# Mutating a nanobody against SdhE

The target was SdhE from Sulfuricella, an assembly factor that helps attach FAD to succinate dehydrogenase. The site studied here combines a helical surface, bearing both acidic and hydrophobic side chains, with neighboring loops.

Target sequence: MISEEENSVGDLTPCPSPLTHHSRIRWDCRRGMLELDIVLARFMEQNFERLTQQEVEAFKELLAYSDPDLWGLLQSTDTGVDDNVRKVLLLLRQY

Starting nanobody (VHH): QVQLQESGGGLVQPGGSLRLSCAASGTTYPLLAAGWYRQAPGKERELVASIRGSGSTEYAESVEGRFTISRDNVKNTLYLQMNSLKPEDTAMYYCRDRLFSSWGQGTQVTVSS

Predicted starting complex, target first:
């Protein structure tokens, strides 16, 4: 079962708070589609803190897509995709 | 493959207005994160305006207050409304999809003195 707490570095709660810059990203990772929720939770735990700023921005833009579109991007080949977006997609797919 | 086509450029007098359009095709994904760039002769391509997936916008200081970026997700089209045009706005204007890093062919805007 996916934990309700998806924290950035040093934070105790996924709720938006003035003390964390990444609370919006953690909220946007909660999709309601089980397959995506599992993938995003693992990514946030294992990969997010090691991203460059450009990769963080790419990830934020991916999160703006609907569940079917984001899932489709994860299942597709990366023809013509921006390099930072490609890097994030590859990390999302590893698990 | 994403195809971007700009239109709406032309010759206009200083103080005039133009509306640029960028239509996206060859993709099932909407233009969420996208922007307008311009390149004047002998200069590097520079960002003019961008819109994020969230809807937040960003403008170059030289155009803020005069230009407005918007998008229509139903038509999969990005717009740039350009008001109070100046001769220094003369350039080739390009649309870019940030997810696919695709560029359009460009549309020429010429502001005659």
């Amino acid at each position: 079962m996916i934990s309700e707490e998806e924290n950035s570095v040093g934070d105790l709660t996924p709720c938006p708070s003035p003390l964390t810059h990444h609370s919006r990203i953690r909220w946007d990772c909660r999709r309601g589609m089980l397959e995506l929720d599992i993938v995003l939770a693992r990514f946030m735990e294992q990969n997010f803190e090691r991203l460059t700023q450009q990769e963080v921005e790419a990830f934020k833009e991916l999160l703006a897509y609907s569940d079917p579109d984001l899932w489709g991007l994860l299942q597709s080949t990366d023809t013509g995709v921006d390099d930072n977006v490609r890097k994030v997609l590859l990390l999302l797919r590893q698990y | 493959q994403v195809q971007l086509q700009e239109s709406g450029g032309g010759l206009v007098q200083p103080g005039g207005s133009l509306r640029l359009s960028c239509a996206a095709s060859g993709t099932t994904y909407p233009l969420l994160a996208a922007g307008w760039y311009r390149q004047a002769p002998g200069k590097e391509r520079e960002l003019v305006a961008s819109i994020r997936g969230s809807g937040s916008t960003e403008y170059a200081e030289s155009v803020e207050g005069r230009f407005t970026i918007s998008r229509d997700n139903v038509k999969n089209t990005l717009y740039l409304q350009m008001n109070s045009l100046k001769p220094e706005d003369t350039a080739m204007y390009y649309c870019r999809d940030r997810l696919f890093s695709s560029w359009g062919q460009g549309t020429q805007v010429t502001v005659s003195s």

Residues are numbered sequentially along each chain, not by an antibody scheme. All structures and outcomes are computational, with predictions rather than assays deciding each verdict.

Initially, the nanobody's CDR1 lay against the target's Glu61, Ala64, Tyr65, Asp69 and Leu73. In CDR2, Arg52 formed salt bridges with target Glu57 and Glu61, while CDR3 reached the target loop from Gly80 to Asp82. Every mutation below was made in the nanobody, on the best design so far.

## Tyr29 to Val and Gly53 to Arg

Tyr29 in CDR1, which packed on target Asp69 and Leu73, became Val. Gly53 in CDR2, whose backbone hydrogen-bonded to target Glu61, became Arg. Together, these mutations were predicted to be highly detrimental to binding. No reliable complex emerged, and neither change could be blamed individually.

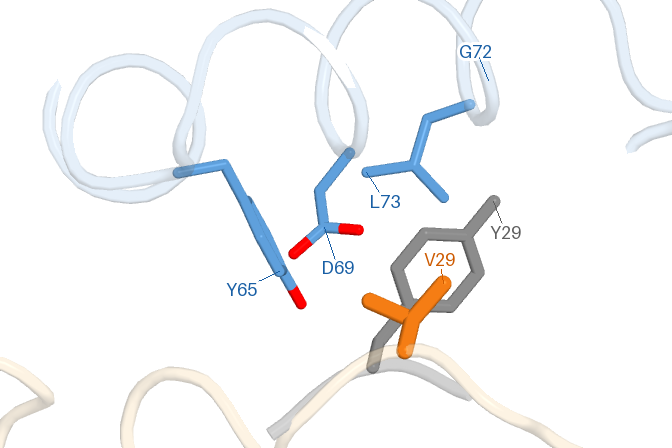
Tyr29 to Val near target Tyr65, Asp69, Gly72 and Leu73, with the old side chain gray, the new one orange and target residues blue. Here and below, any dashes link polar atoms that lie close in one sampled model; the discussion ignores those that don't recur across predictions.

## Tyr29 to Gly and Leu32 to Ile

Tyr29 became Gly, while Leu32, a CDR1 residue resting on target Ala64 and Tyr65, became Ile. Relative to the starting design, the pair greatly weakened the predicted association. The mutant's placement was uncertain, and either losing the ring or reshaping Leu32 could have contributed.

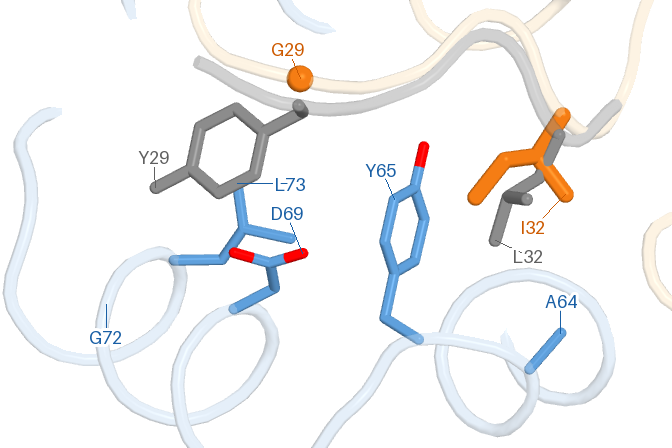
Tyr29 to Gly and Leu32 to Ile, laid onto the earlier pose, near target Ala64, Tyr65, Asp69 and Leu73.

## Ser101 to Asp

Ser101 in CDR3, which touched and hydrogen-bonded to target Asp82, became Asp. With this mutation, predicted binding held roughly steady, and Ser was kept. Asp101 still touched Asp82 but set like charges close together, suggesting that the serine's hydrogen bond was worth little.

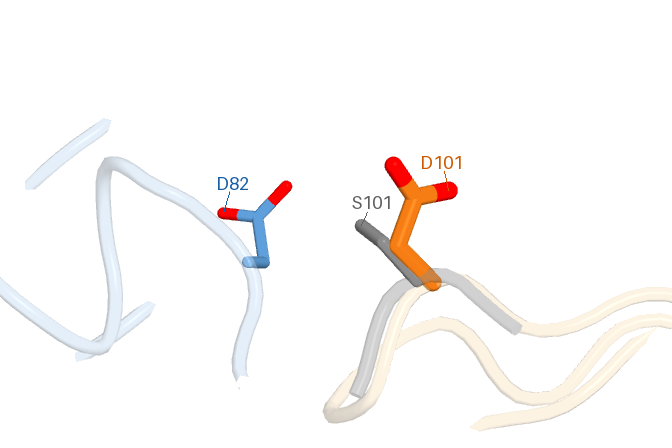
Ser101 to Asp beside target Asp82.

## Leu32 to Phe

Leu32, lying against target Ala64 and Tyr65, became Phe. What this did was reduce predicted binding. No dependable pose was found, but a rigid ring may suit this helical surface less well than leucine does.

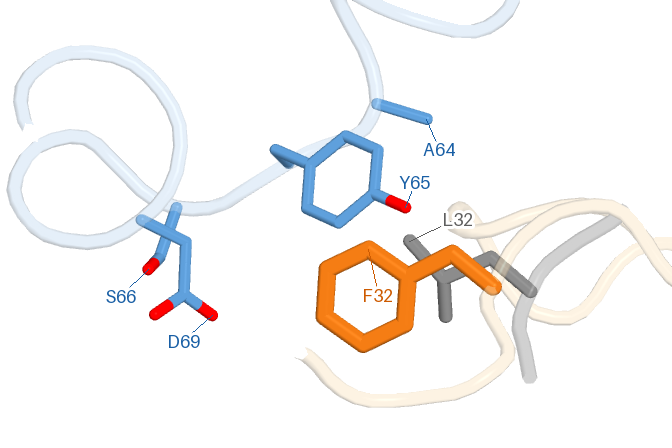
Leu32 to Phe near target Ala64, Tyr65, Ser66 and Asp69.

## Tyr29 to His

Tyr29, against target Asp69 and Leu73, was replaced by His alone. The predicted outcome for target engagement was a large loss, with no trustworthy complex. Histidine is also aromatic, but shorter and more polar, so tyrosine's reach and packing surface probably mattered.

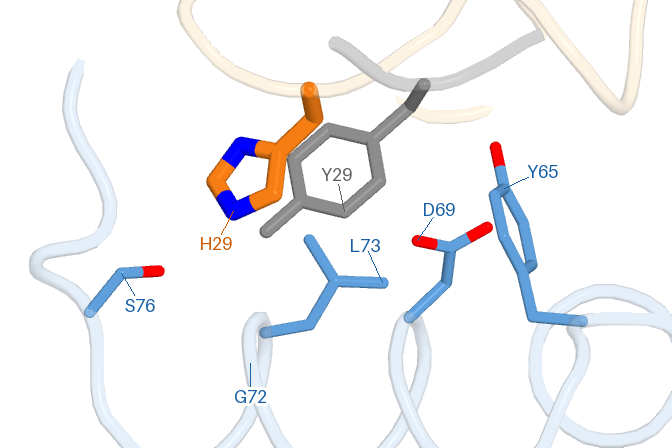
Tyr29 to His near target Tyr65, Asp69, Gly72, Leu73 and Ser76.

## Pro30 to Thr

Pro30 in CDR1 packed on target Tyr65 and hydrogen-bonded to it through the backbone. With Thr in its place, binding was predicted to be poorer, and the pose was unresolved. Proline restricts the backbone and may have held CDR1 in a shape suited to Tyr65.

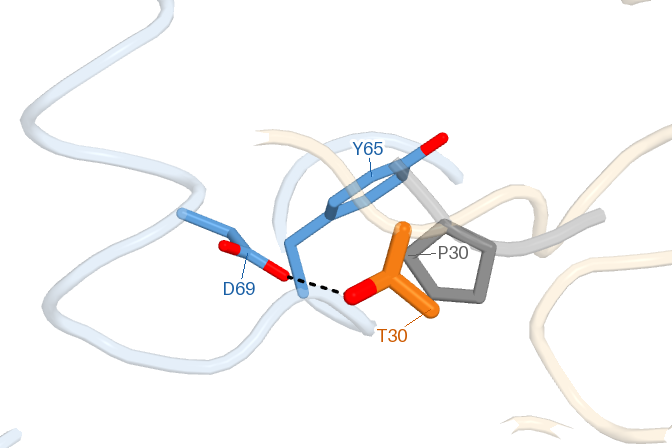
Pro30 to Thr near target Tyr65 and Asp69.

## Leu31 to Ile and Ser54 to Asn

Leu31 in CDR1 became Ile, and Ser54 in CDR2 became Asn; neither original residue had steady contact with the target. The pair was predicted to be beneficial for binding, and this mutant became the best design so far.

The new residues also lacked steady contacts, but the nanobody's Tyr29 gained a hydrogen bond to the backbone of target Gly72. An indirect adjustment of the loops seemed plausible, though this mutant could not separate the two mutations.

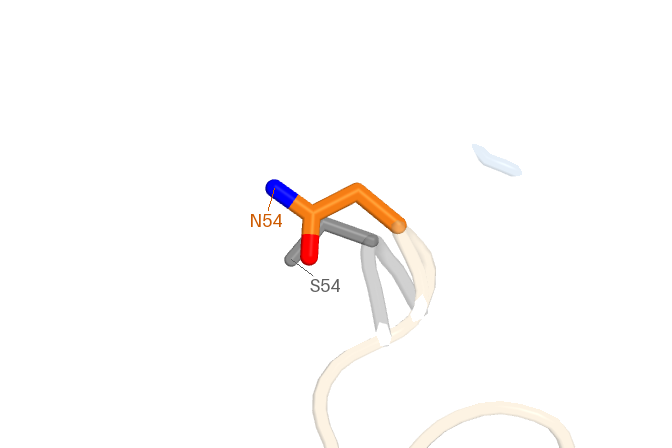
Ser54 to Asn, with no target residue close enough to be drawn.

## Ser101 to Gly

Ser101, the hydrogen-bonding partner of target Asp82, became Gly. Relative to the best design so far, this strengthened the predicted association, and it was carried forward.

Gly101 only grazed Asp82, and the nanobody's Phe100 lost its packing on target Gly80. Lost contacts do not explain a gain, but glycine's small size or backbone freedom may have let CDR3 settle more comfortably.

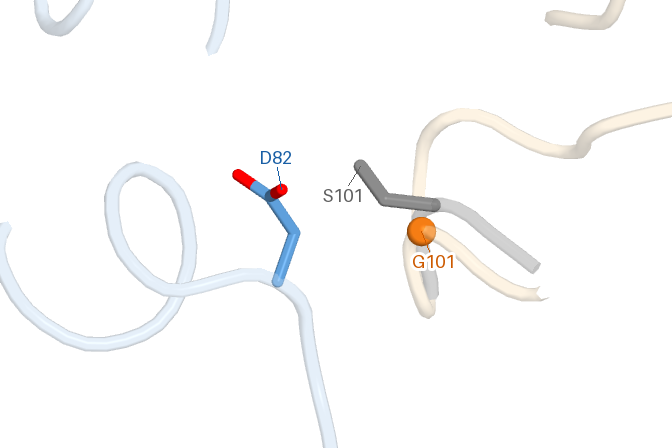
Ser101 to Gly beside target Asp82.

## Tyr29 to Arg

Tyr29, which now hydrogen-bonded to the backbone of target Gly72 and Leu73 besides packing on Asp69 and Leu73, became Arg. With this mutation, predicted binding weakened sharply.

Arg29 packed on target Tyr65, Asp69 and Leu73, but the hydrogen bonds disappeared and no salt bridge to Asp69 appeared. Added packing by the nanobody's Arg52 on target Glu61, and Leu99 on target Val85, did not compensate. Tyrosine's combination of ring and hydroxyl apparently suited this spot better than positive charge.

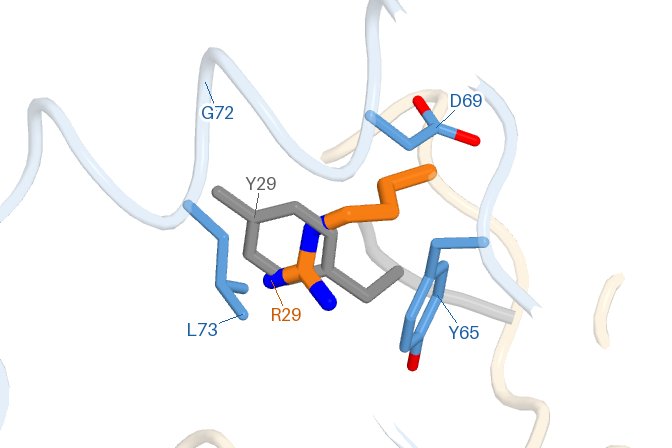
Tyr29 to Arg near target Tyr65, Asp69, Gly72 and Leu73.

## Gly101 to Glu

Gly101, scarcely touching target Asp82, became Glu. The effect was to reduce predicted binding greatly.

Glu101 made a backbone-to-backbone hydrogen bond with target Gly80, and the nanobody's Leu99 gained packing on target Val85, but the new carboxylate sat against Asp82. Repulsion may have contributed, although Asp had been about as good as Ser, so added length and the loss of glycine probably mattered too.

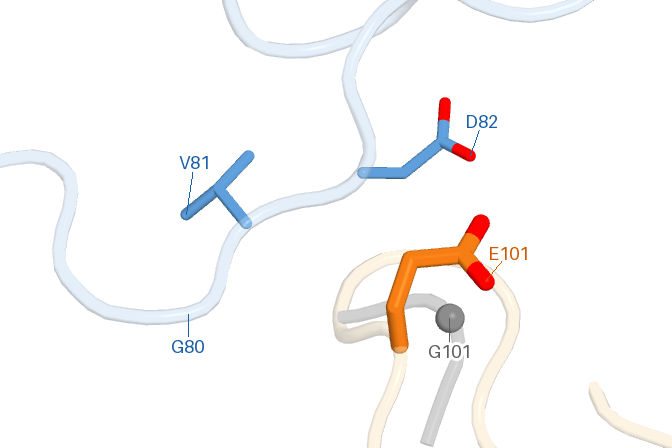
Gly101 to Glu near target Gly80, Val81 and Asp82.

## Gly101 to Arg

The same Gly101, at the edge of target Asp82, became Arg. The predicted outcome was a large loss, and no convincing pose remained. Since long side chains of either charge fared badly, size or backbone freedom seemed more important here than charge.

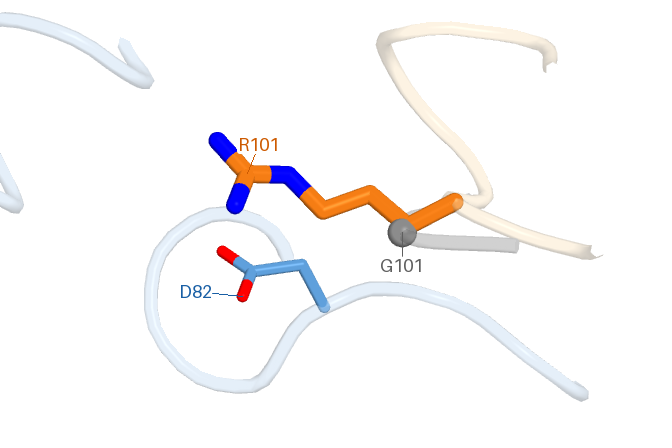
Gly101 to Arg beside target Asp82.

## Tyr29 to Arg and Leu99 to Ile

Tyr29, beside target Asp69, Gly72 and Leu73, again became Arg, and Leu99 in CDR3 became Ile. Leu99 had packed on target Tyr65, Leu73 and Val81, with a backbone-to-backbone hydrogen bond to Asp82. With both mutations, binding was expected to be far poorer, and the complex could not be modelled reliably. Arg29 had been very costly alone, so the effect of Ile99 remained unknown.

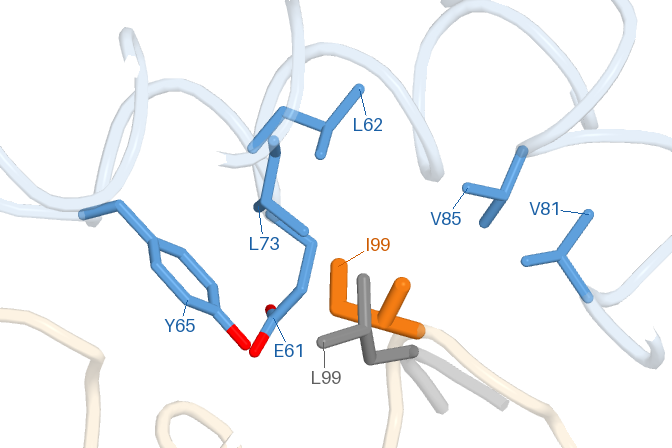
Leu99 to Ile near target Leu62, Tyr65, Leu73, Val81 and Val85.

## Leu32 to Ile

Leu32, on target Ala64 and Tyr65, became Ile, this time alone. The mutation was predicted to be strongly detrimental to binding and left the pose uncertain. Isoleucine matches leucine in size but branches nearer the backbone. Taken with the Phe mutant, this suggested that shape mattered beyond hydrophobicity.

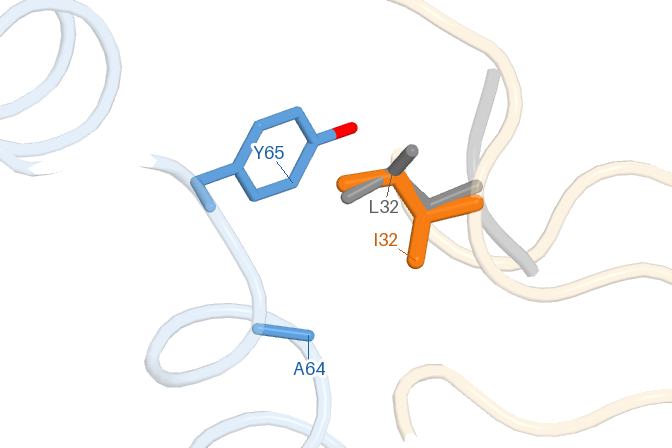
Leu32 to Ile near target Ala64 and Tyr65.

## Arg96 to Gln and Phe100 to Ile

In CDR3, Arg96, which only brushed target Asp82, became Gln, and Phe100, which packed on target Val81, became Ile. Relative to the best design so far, the pair greatly weakened the predicted association. No reliable pose emerged, and losing the charge, the ring or both could have been responsible.

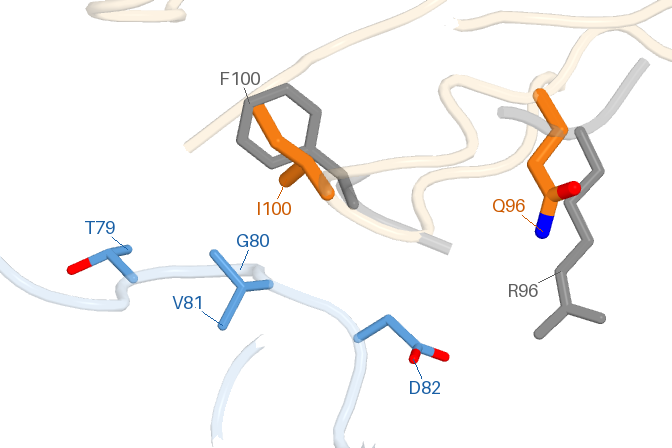
Arg96 to Gln and Phe100 to Ile near target Thr79, Gly80, Val81 and Asp82.

## Ala33 to Gly

Ala33 in CDR1, which packed on target Glu61, became Gly. With this mutation, predicted binding improved, and the mutant became the best design so far.

Gly33 hardly touched Glu61, and the nanobody's Arg52 lost its salt bridge to that residue. These contacts do not account for the gain, though removing the methyl group may have eased crowding near the helix.

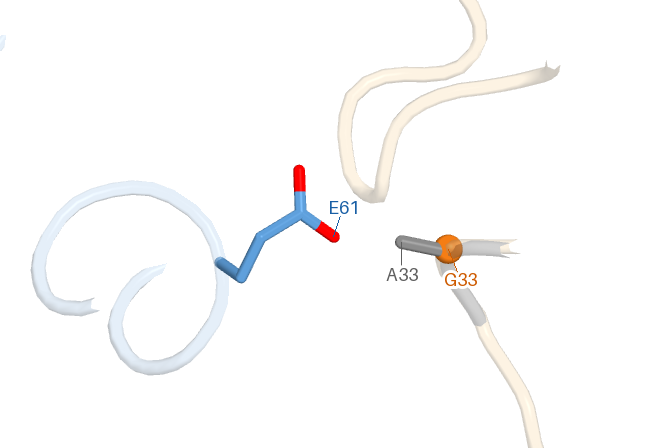
Ala33 to Gly beside target Glu61.

## Phe100 to Met

Phe100, resting on target Val81, became Met. This greatly reduced predicted binding. Met100 still packed on Val81, so the contacts alone offered no explanation. A flat, rigid ring may cover the valine or support CDR3 better than a flexible chain.

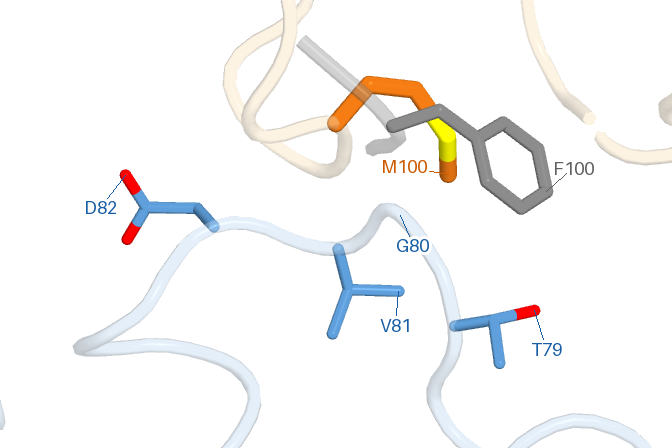
Phe100 to Met near target Thr79, Gly80, Val81 and Asp82.

## Leu99 to Phe

Leu99, packed on target Tyr65 and Leu73 and bonded through its backbone to Asp82, became Phe. The predicted outcome for engagement was a large loss. Phe99 kept those contacts and also reached target Leu62, Val81 and Val85. Touching more did not mean fitting better, and the ring may have overfilled this hydrophobic patch.

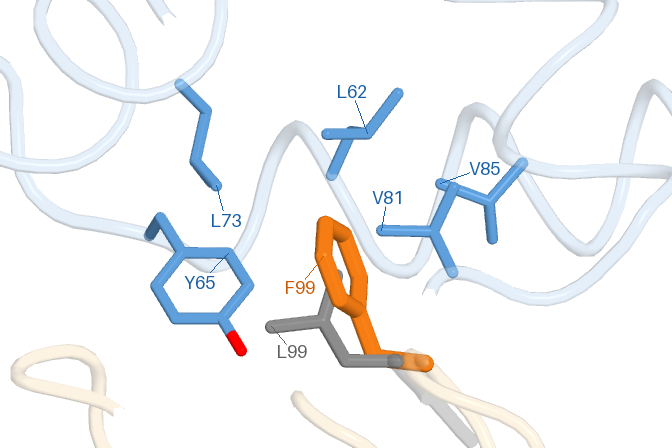
Leu99 to Phe near target Leu62, Tyr65, Leu73, Val81 and Val85.

## Asn54 to Ser

Asn54, in marginal contact with target Ala64, was returned to Ser. Binding was predicted to be comparable, and Asn was retained. Ser54 was just as peripheral. This hinted that Ile31 had supplied the earlier paired gain, although the surrounding design had since changed.

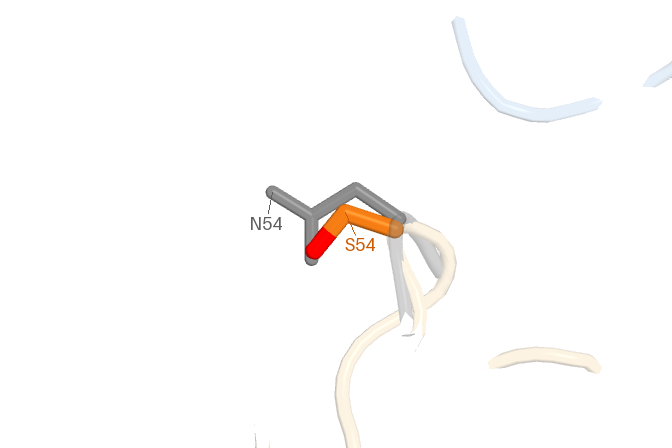
Asn54 to Ser, with no target residue near enough to be drawn.

## The best design and what the target favors

The best design carried Leu31 to Ile, Ala33 to Gly, Ser54 to Asn and Ser101 to Gly. It had a confidently modelled interface and was predicted to bind far better than the starting nanobody.

Final sequence: QVQLQESGGGLVQPGGSLRLSCAASGTTYPILGAGWYRQAPGKERELVASIRGNGSTEYAESVEGRFTISRDNVKNTLYLQMNSLKPEDTAMYYCRDRLFGSWGQGTQVTVSS

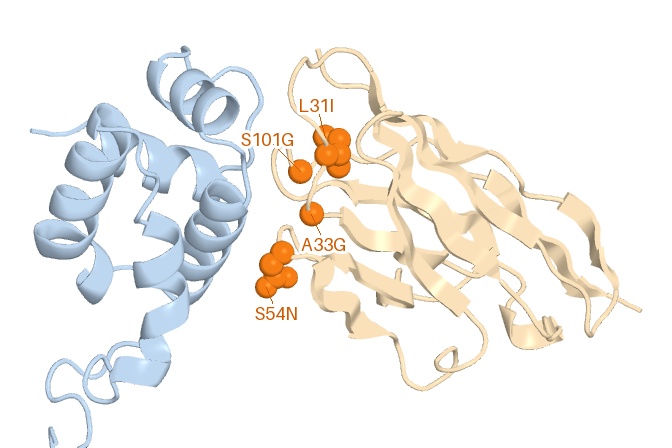
The whole final complex, with the target pale blue, the nanobody pale orange and side chains that differ from the start shown as orange spheres.

In CDR1, the predictions favored Tyr29 for packing on target Asp69 and Leu73 and hydrogen bonding to the Gly72 and Leu73 backbone, Pro30 against target Tyr65, and Leu32 on target Ala64 and Tyr65. In CDR3, they favored Leu99 on target Tyr65 and Leu73, its backbone bonded to Asp82, and the ring of Phe100 on target Val81.

The modelled interface also included the nanobody's Arg52 salt-bridged to target Glu57, with the Gly53 backbone and Arg98 meeting target Glu61, though none of these positions was mutated alone.

At nanobody positions 33 and 101, beside target Glu61 and Asp82, the predictions favored glycine even at the expense of contacts, while position 54 accepted Ser or Asn. They argued against long charged side chains at 29 and 101, larger rings at 32 and 99, and even seemingly conservative swaps such as Tyr29 to His, Leu32 to Ile and Phe100 to Met.